# Fitting a helical minibinder to a putative pre-16S rRNA nuclease

How could a small protein cover a surface that mixed oily side chains with charged and polar ones? Burying hydrocarbon is generally favorable, but a polar group stripped of water needs a new partner. This was the problem posed by a site on a putative pre-16S rRNA nuclease from Bacillota.

Target sequence: MRILGVDYGDARVGLAISDEMQIIASPLPPLQAISMRKTIDAVCDAAKNNDAQIIVVGLPLNMNGTEGPQANKVKAFAEKLKIVSGLKVELMDERLTTVFVSRAFDETGVKKSKRLQLVDSASAQVILQNYLDKQNR

Starting binder, 73 residues: DFVEIVKKLLKKAKKASDDQEKQQYLLFAMAFILELVQDGENSDEVKELKKELDEEIEEFKEEIRRERERRRQ

This is the structural model for those sequences.
Amino acid sequence: MRILGVDYGDARVGLAISDEMQIIASPLPPLQAISMRKTIDAVCDAAKNNDAQIIVVGLPLNMNGTEGPQANKVKAFAEKLKIVSGLKVELMDERLTTVFVSRAFDETGVKKSKRLQLVDSASAQVILQNYLDKQNR
Amino acid sequence: DFVEIVKKLLKKAKKASDDQEKQQYLLFAMAFILELVQDGENSDEVKELKKELDEEIEEFKEEIRRERERRRQ
């Protein structure tokens, strides 16, 4: 059973997929966000094409743990996704993803402009990996 | 530029003794490889790096699988 990770954003939607043993998250090409309906349909297709039975959506909480407007939008997206996909949809706290990415960039010397691009691409992967790691503790 | 970064990440992953550290290097190598491929980089060097990365990931998954089996006993 594989798990699909989703970073729902206004401009782009990040995607990642686990292996069948749920050990490691691999990134998938991101989606361009056109509309919520088209995004939901594309995420359902990605889940089907990758044999995923669970979808994990990143929840962008404020640093103090409260829910802001983006968190509410993501929860609405996740609820509709659950209804349309018929799959289990879970939310995963995103607050720690930045530290992980920053460390790797520091060690490799990646320029600041490239770091911003890669953070978007890696975000769904890190969300999903944190979920996988939590499930196996 | 990204090619050299992937090489550094793979080297660090091979040397890592900690599973979490190795996992982190592998995750980022995958992200950089995806960006190279999406930018149209199809050189023999990129293809070989992707193959090498895939092999390291499979080895890592097998190591974790064996560790999970030991915990169940």
């Amino acid at each position: 059973m594989r798990i699909l990770g989703v970073d729902y954003g206004d401009a782009r939607v990040g995607l990642a997929i686990s292996d069948e043993m749920q050990i490691i998250a691999s990134p998938l090409p991101p989606l361009q966000a056109i509309s919520m309906r088209k995004t939901i349909d594309a995420v359902c297709d990605a889940a089907k094409n990758n044999d995923a039975q669970i979808i994990v959506v990143g929840l962008p909480l404020n640093m103090n743990g409260t829910e802001g407007p983006q968190a509410n939008k993501v929860k609405a997206f996740a609820e509709k996704l659950k209804i349309v996909s018929g799959l289990k949809v879970e939310l995963m706290d995103e607050r720690l993803t930045t530290v992980f990415v920053s460390r790797a960039f520091d060690e490799t010397g990646v320029k600041k402009s490239k770091r911003l691009q890669l953070v978007d691409s890696a975000s769904a992967q890190v969300i999903l990996q944190n979920y996988l790691d939590k499930q196996n503790r | 530029d990204f090619v050299e970064i992937v090489k550094k990440l793979l080297k660090k992953a091979k040397k890592a003794s900690d599973d979490q550290e190795k996992q982190q290097y592998l995750l980022f190598a995958m992200a950089f490889i995806l960006e190279l491929v999406q930018d149209g980089e199809n050189s023999d060097e990129v293809k070989e790096l992707k193959k090498e990365l895939d092999e390291e990931i499979e080895e890592f998954k097998e190591e974790i699988r064996r560790e999970r089996e030991r915990r169940r006993q």

All structures and outcomes here came from computational prediction, and real binding may differ.

The binder's second helix lay between the target's I24–P29 stretch and the helices bearing target F100, L118 and Q125. Its first helix touched target T108 and V110, and its third reached target D19–I24. Each candidate added substitutions to the baseline, the best design up to that point.

## L9I, K61E and R71H

With L9I, K61E and R71H, the candidate was far inferior by the score. Binder I9 still touched target T108, and H71 gave up only a marginal contact. Binder E61, however, put a negative charge beside target D19, making repulsion a plausible contributor.

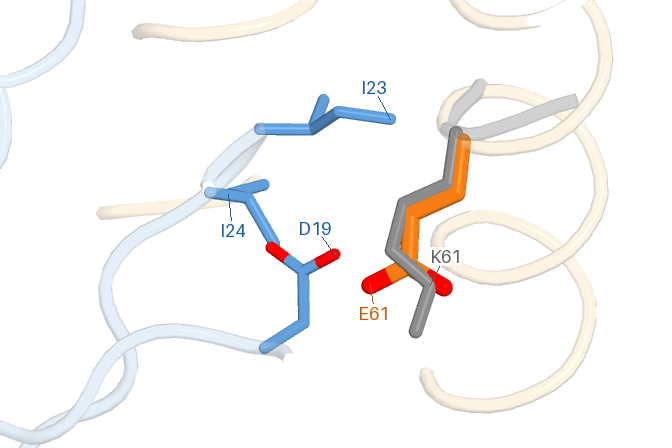
Binder K61E with target D19, I23 and I24, showing the old side chain in gray, the new in orange and target residues in blue. In every panel, a dashed line is a polar contact in that particular model; the text follows the consensus of the predictions, so the two can differ.

## L27A and F32L

The pair L27A and F32L was inferior by the score. Binder A27 kept the backbone hydrogen bond to target Q125 but lost the packing against I24, Q125 and Q129. Binder L32 reached target L118 but no longer F105 or V110. Both smaller side chains probably left surface uncovered.

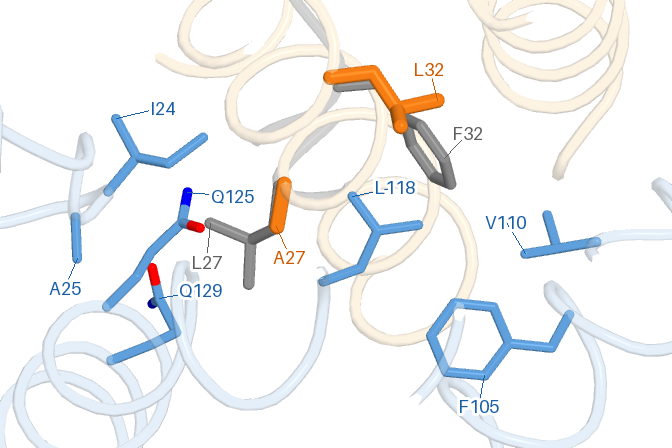
Binder L27A and F32L with target I24, F105, V110, L118, Q125 and Q129.

## L34W and I64A

L34W with I64A scored as far inferior. Binder W34 still met target P27, L28 and P29, and A64 still met I23. Elsewhere, binder M30 lost target P27 and binder F60 lost target I24, so the bulky indole may have shifted the fit.

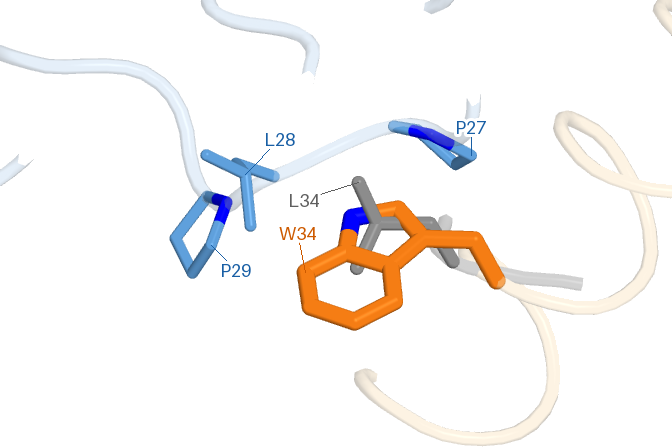
Binder L34W with target P27, L28 and P29.

## F60I and R65N

The score rated F60I plus R65N inferior. Where binder F60 had covered target I23 and I24, isoleucine only grazed I24, suggesting too little reach. Binder N65 retained target M21, but binder Q23 lost its hydrogen bonds to target Q129 and D133.

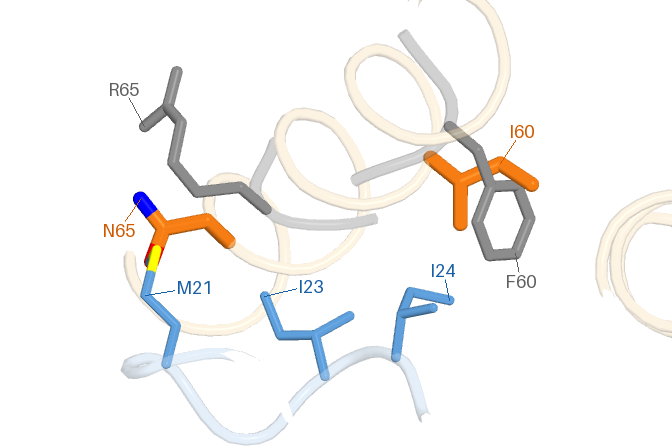
Binder R65N and F60I with target M21, I23 and I24.

## A31D, L34F and Q38N

Combining A31D, L34F and Q38N gave a far inferior score. Binder D31 gained a hydrogen bond to target S121, but partly burying a carboxylate near L118 and A122 was probably costly. Binder F34 kept leucine's partners, while the shorter N38 lost target P29.

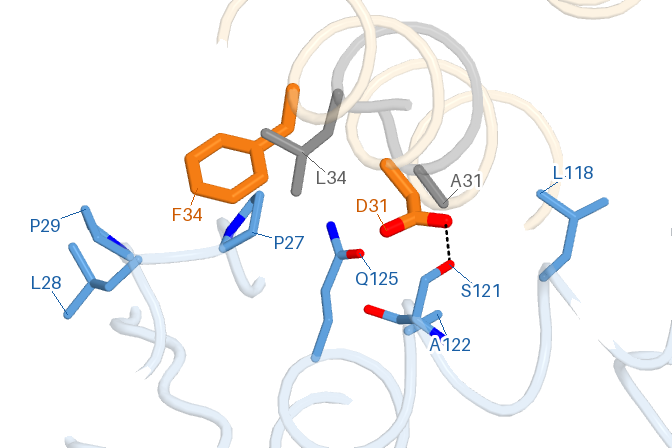
Binder L34F and A31D with target P27, L28, P29, L118, S121 and A122.

## F32Y and K61Y

Two tyrosines, F32Y and K61Y, made the candidate far inferior by the score. Binder Y32 lost target V110, perhaps because its hydroxyl suited that oily patch poorly. Binder Y61 exchanged target I24 for M21 and removed the positive charge beside D19.

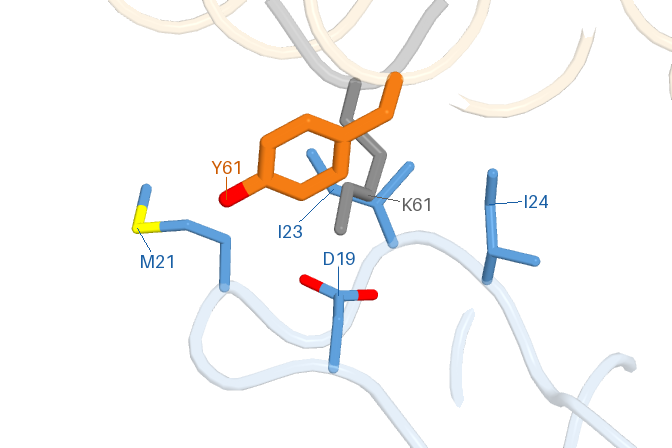
Binder K61Y with target D19, M21, I23 and I24.

## Q24S, F60M and R71E

Q24S, F60M and R71E together were far inferior by the score. Binder S24 scarcely reached target F100, E71 had no stable partner, and M60 kept target I24 but lost I23. A flexible chain seemed a poor replacement for the ring.

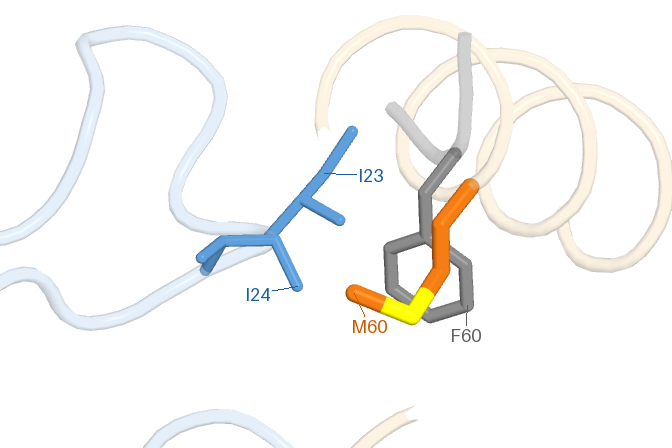
Binder F60M with target I23 and I24.

## K22Q, A31V and F60Y

The candidate carrying K22Q, A31V and F60Y was superior by the score and became the baseline. Binder A31 had only brushed its neighbors, whereas valine rested against target L118 and A122, plausibly filling a nonpolar gap. Binder Y60 preserved the contacts with target I23 and I24, and position 22 remained off the interface. No variant separated the three contributions.

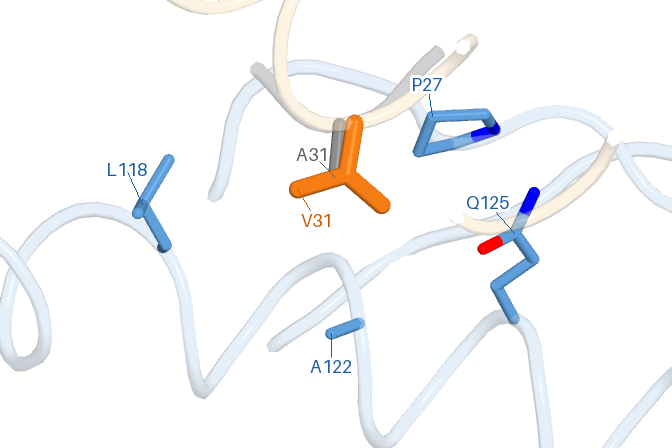
Binder A31V with target P27, L118, A122 and Q125.

## M30L and F32N

Against this new baseline, M30L with F32N scored as inferior. Binder L30 kept target S26 and P27 but lost I24. Binder F32 had spanned target F105, T108, V110 and L118; the small, polar asparagine merely skimmed L118, probably leaving that patch exposed.

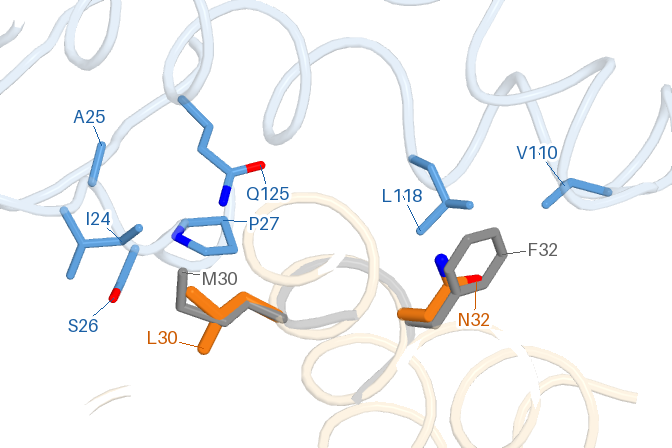
Binder M30L and F32N with target I24, S26, P27, V110 and L118.

## L27V, E35D and R65H

L27V, E35D and R65H also yielded an inferior score. Binder V27 lost target Q129 and the backbone hydrogen bond to Q125. Binder D35 gained a hydrogen bond to target Q117, and H65 still touched M21. The new bond apparently could not offset the losses.

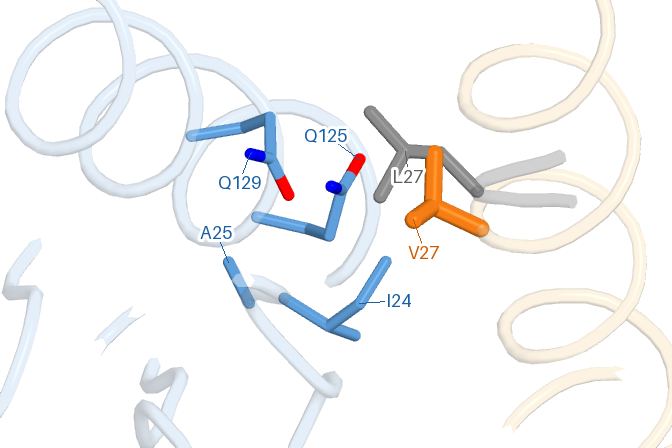
Binder L27V with target I24, A25, Q125 and Q129.

## I5L, E35G and Y60A

By the score, I5L with E35G and Y60A was inferior. Binder L5 maintained contact with target T108, but G35 nearly let go of L118, and A60 lost I23 and I24. Glycine may also have destabilized the binder's helix.

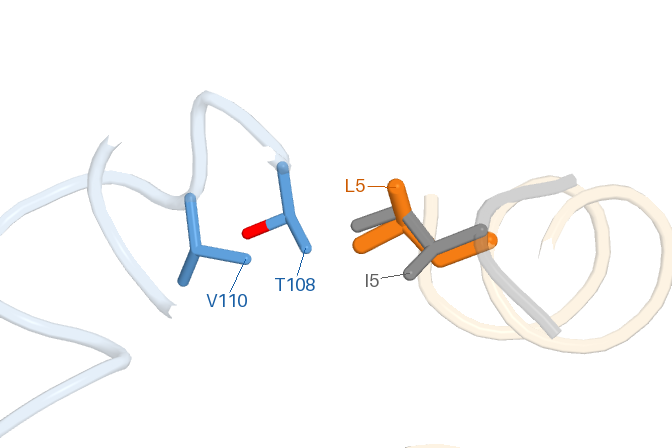
Binder I5L with target T108 and V110.

## F28K and I57F

F28K paired with I57F proved far inferior by the score. Binder K28 formed a salt bridge with target E107 and kept A104, but lost F100. Binder F57 touched target I24, as isoleucine had. An ion pair was probably poor compensation for aromatic packing.

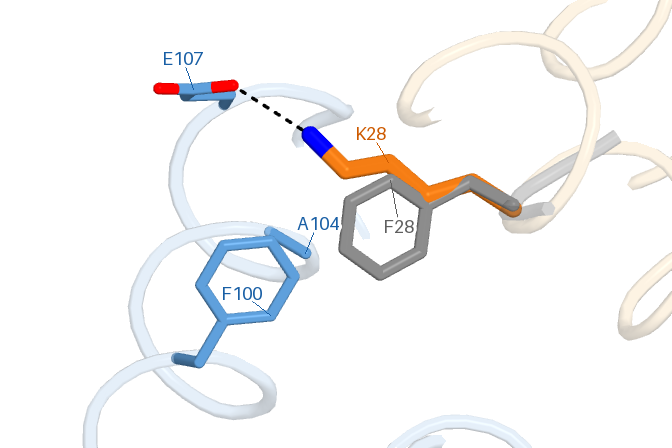
Binder F28K with target F100, A104 and E107.

## M30F, K61R and R65S

The score placed M30F, K61R and R65S as a far inferior combination. Binder F30 and R61 both lost target I24, and S65 retained only a faint touch on M21. Binder R61 gained a salt bridge with target D19, but the lost packing may have mattered more.

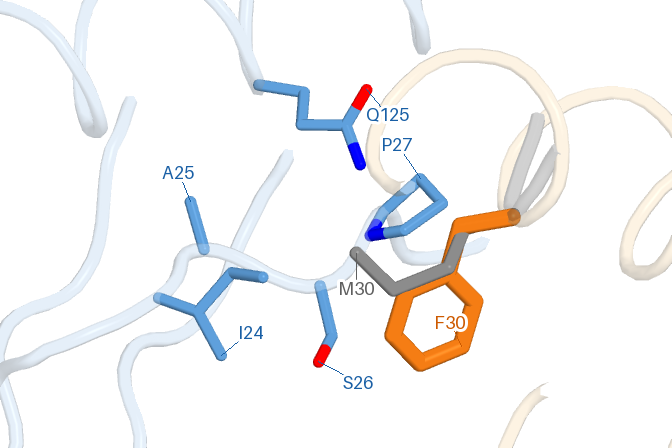
Binder M30F with target I24, A25, S26, P27 and Q125.

## M30Q and E35Q

Two glutamines, M30Q and E35Q, made a candidate superior by the score, and both entered the baseline. Binder Q30 gave up target I24 but hydrogen-bonded to S26 and the backbone of A25, while still lying against P27. Its amide plausibly satisfied polar groups that methionine, leucine and phenylalanine could not. Binder Q35 kept target L118 and added Q117. Either substitution could have driven the gain.

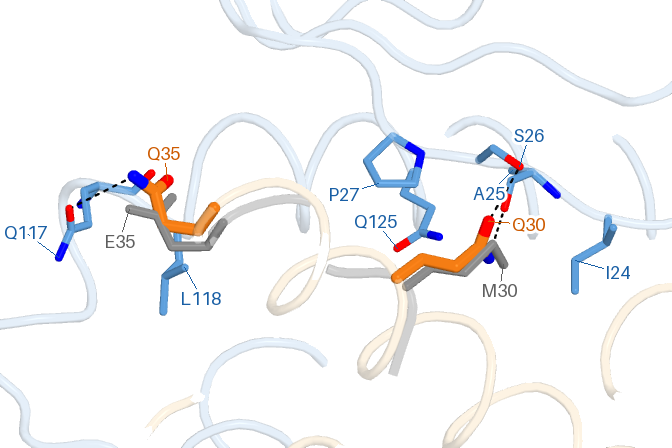
Binder M30Q and E35Q with target A25, S26, P27, Q117 and L118.

## L26H, L27R and K61R

Adding L26H, L27R and K61R was inferior by the score. Binder H26 lost a slight contact, and R61 kept lysine's partners. Binder R27 held target Q125 and Q129 but lost I24, which a nonpolar side chain probably suited better. Binder Q23 also lost its hydrogen bond to target D133.

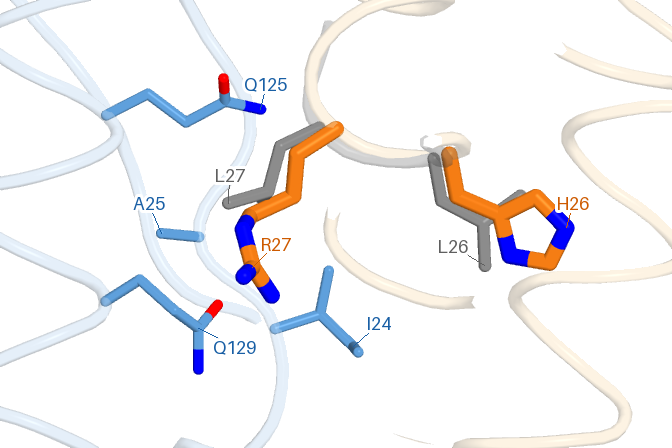
Binder L27R and L26H with target I24, A25, Q125 and Q129.

## L9Y and R71Y

L9Y with R71Y came out far inferior by the score. Binder Y9 still touched target T108, and Y71 had no lasting contact, which explained little. Elsewhere, binder I5 lost target V110 and binder F28 lost target F105 and V126, hinting at disturbed packing.

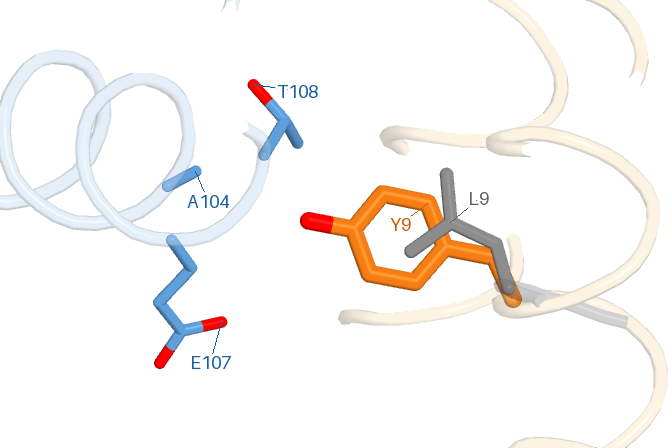
Binder L9Y with target A104, E107 and T108.

## L10I, Q24P and Q38M

L10I, Q24P and Q38M left the score essentially unchanged, and the baseline stayed. Binder position 10 remained off the interface, and P24 only brushed target F100, against which glutamine had packed. Binder M38 extended from target P29 to P30. Small gains and losses may have cancelled.

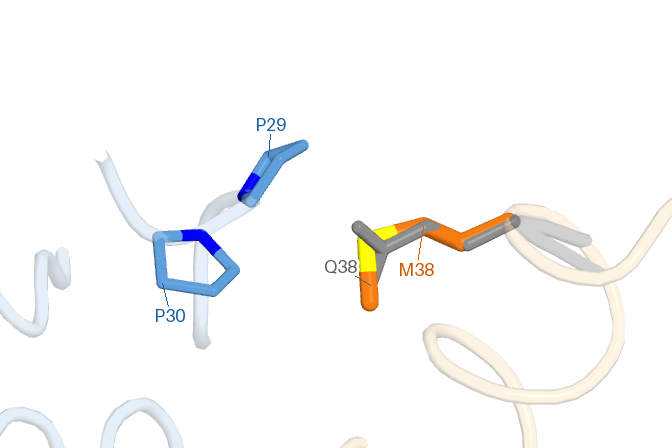
Binder Q38M with target P29 and P30.

## The resulting design

The best design carried K22Q, M30Q, A31V, E35Q and F60Y. It was far superior to the start by the score, with a confidently predicted interface.

Final sequence: DFVEIVKKLLKKAKKASDDQEQQQYLLFAQVFILQLVQDGENSDEVKELKKELDEEIEEYKEEIRRERERRRQ

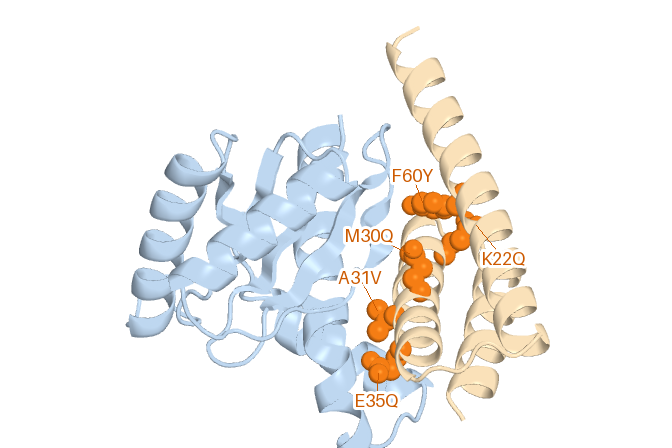
The whole final complex, with the target in pale blue, the binder in pale orange and side chains differing from the start as orange spheres.

## What this target wanted

Because substitutions came in groups, each preference remained an inference. The predictions favored a hydrophobic center on the binder's second helix: F28 against target F100, A104 and F105; F32 against F105, V110 and L118; and a compact V31 against L118 and A122. Leucine suited binder position 27, beside target I24 and Q125, and position 34, over target P27–P29.

They also favored neutral amides at binder position 30, facing target A25 and S26, and position 35, beside target Q117 and L118. On the third helix, they preferred an aromatic ring at binder position 60 over target I23 and I24, with binder K61 near target D19.

The predictions argued against shrinking binder positions 27, 32 or 60, putting charge at 27, 28 or 31, placing an acid at 61, or adding rings at 9, 30 or 34. New salt bridges did not rescue candidates that had given up nonpolar packing.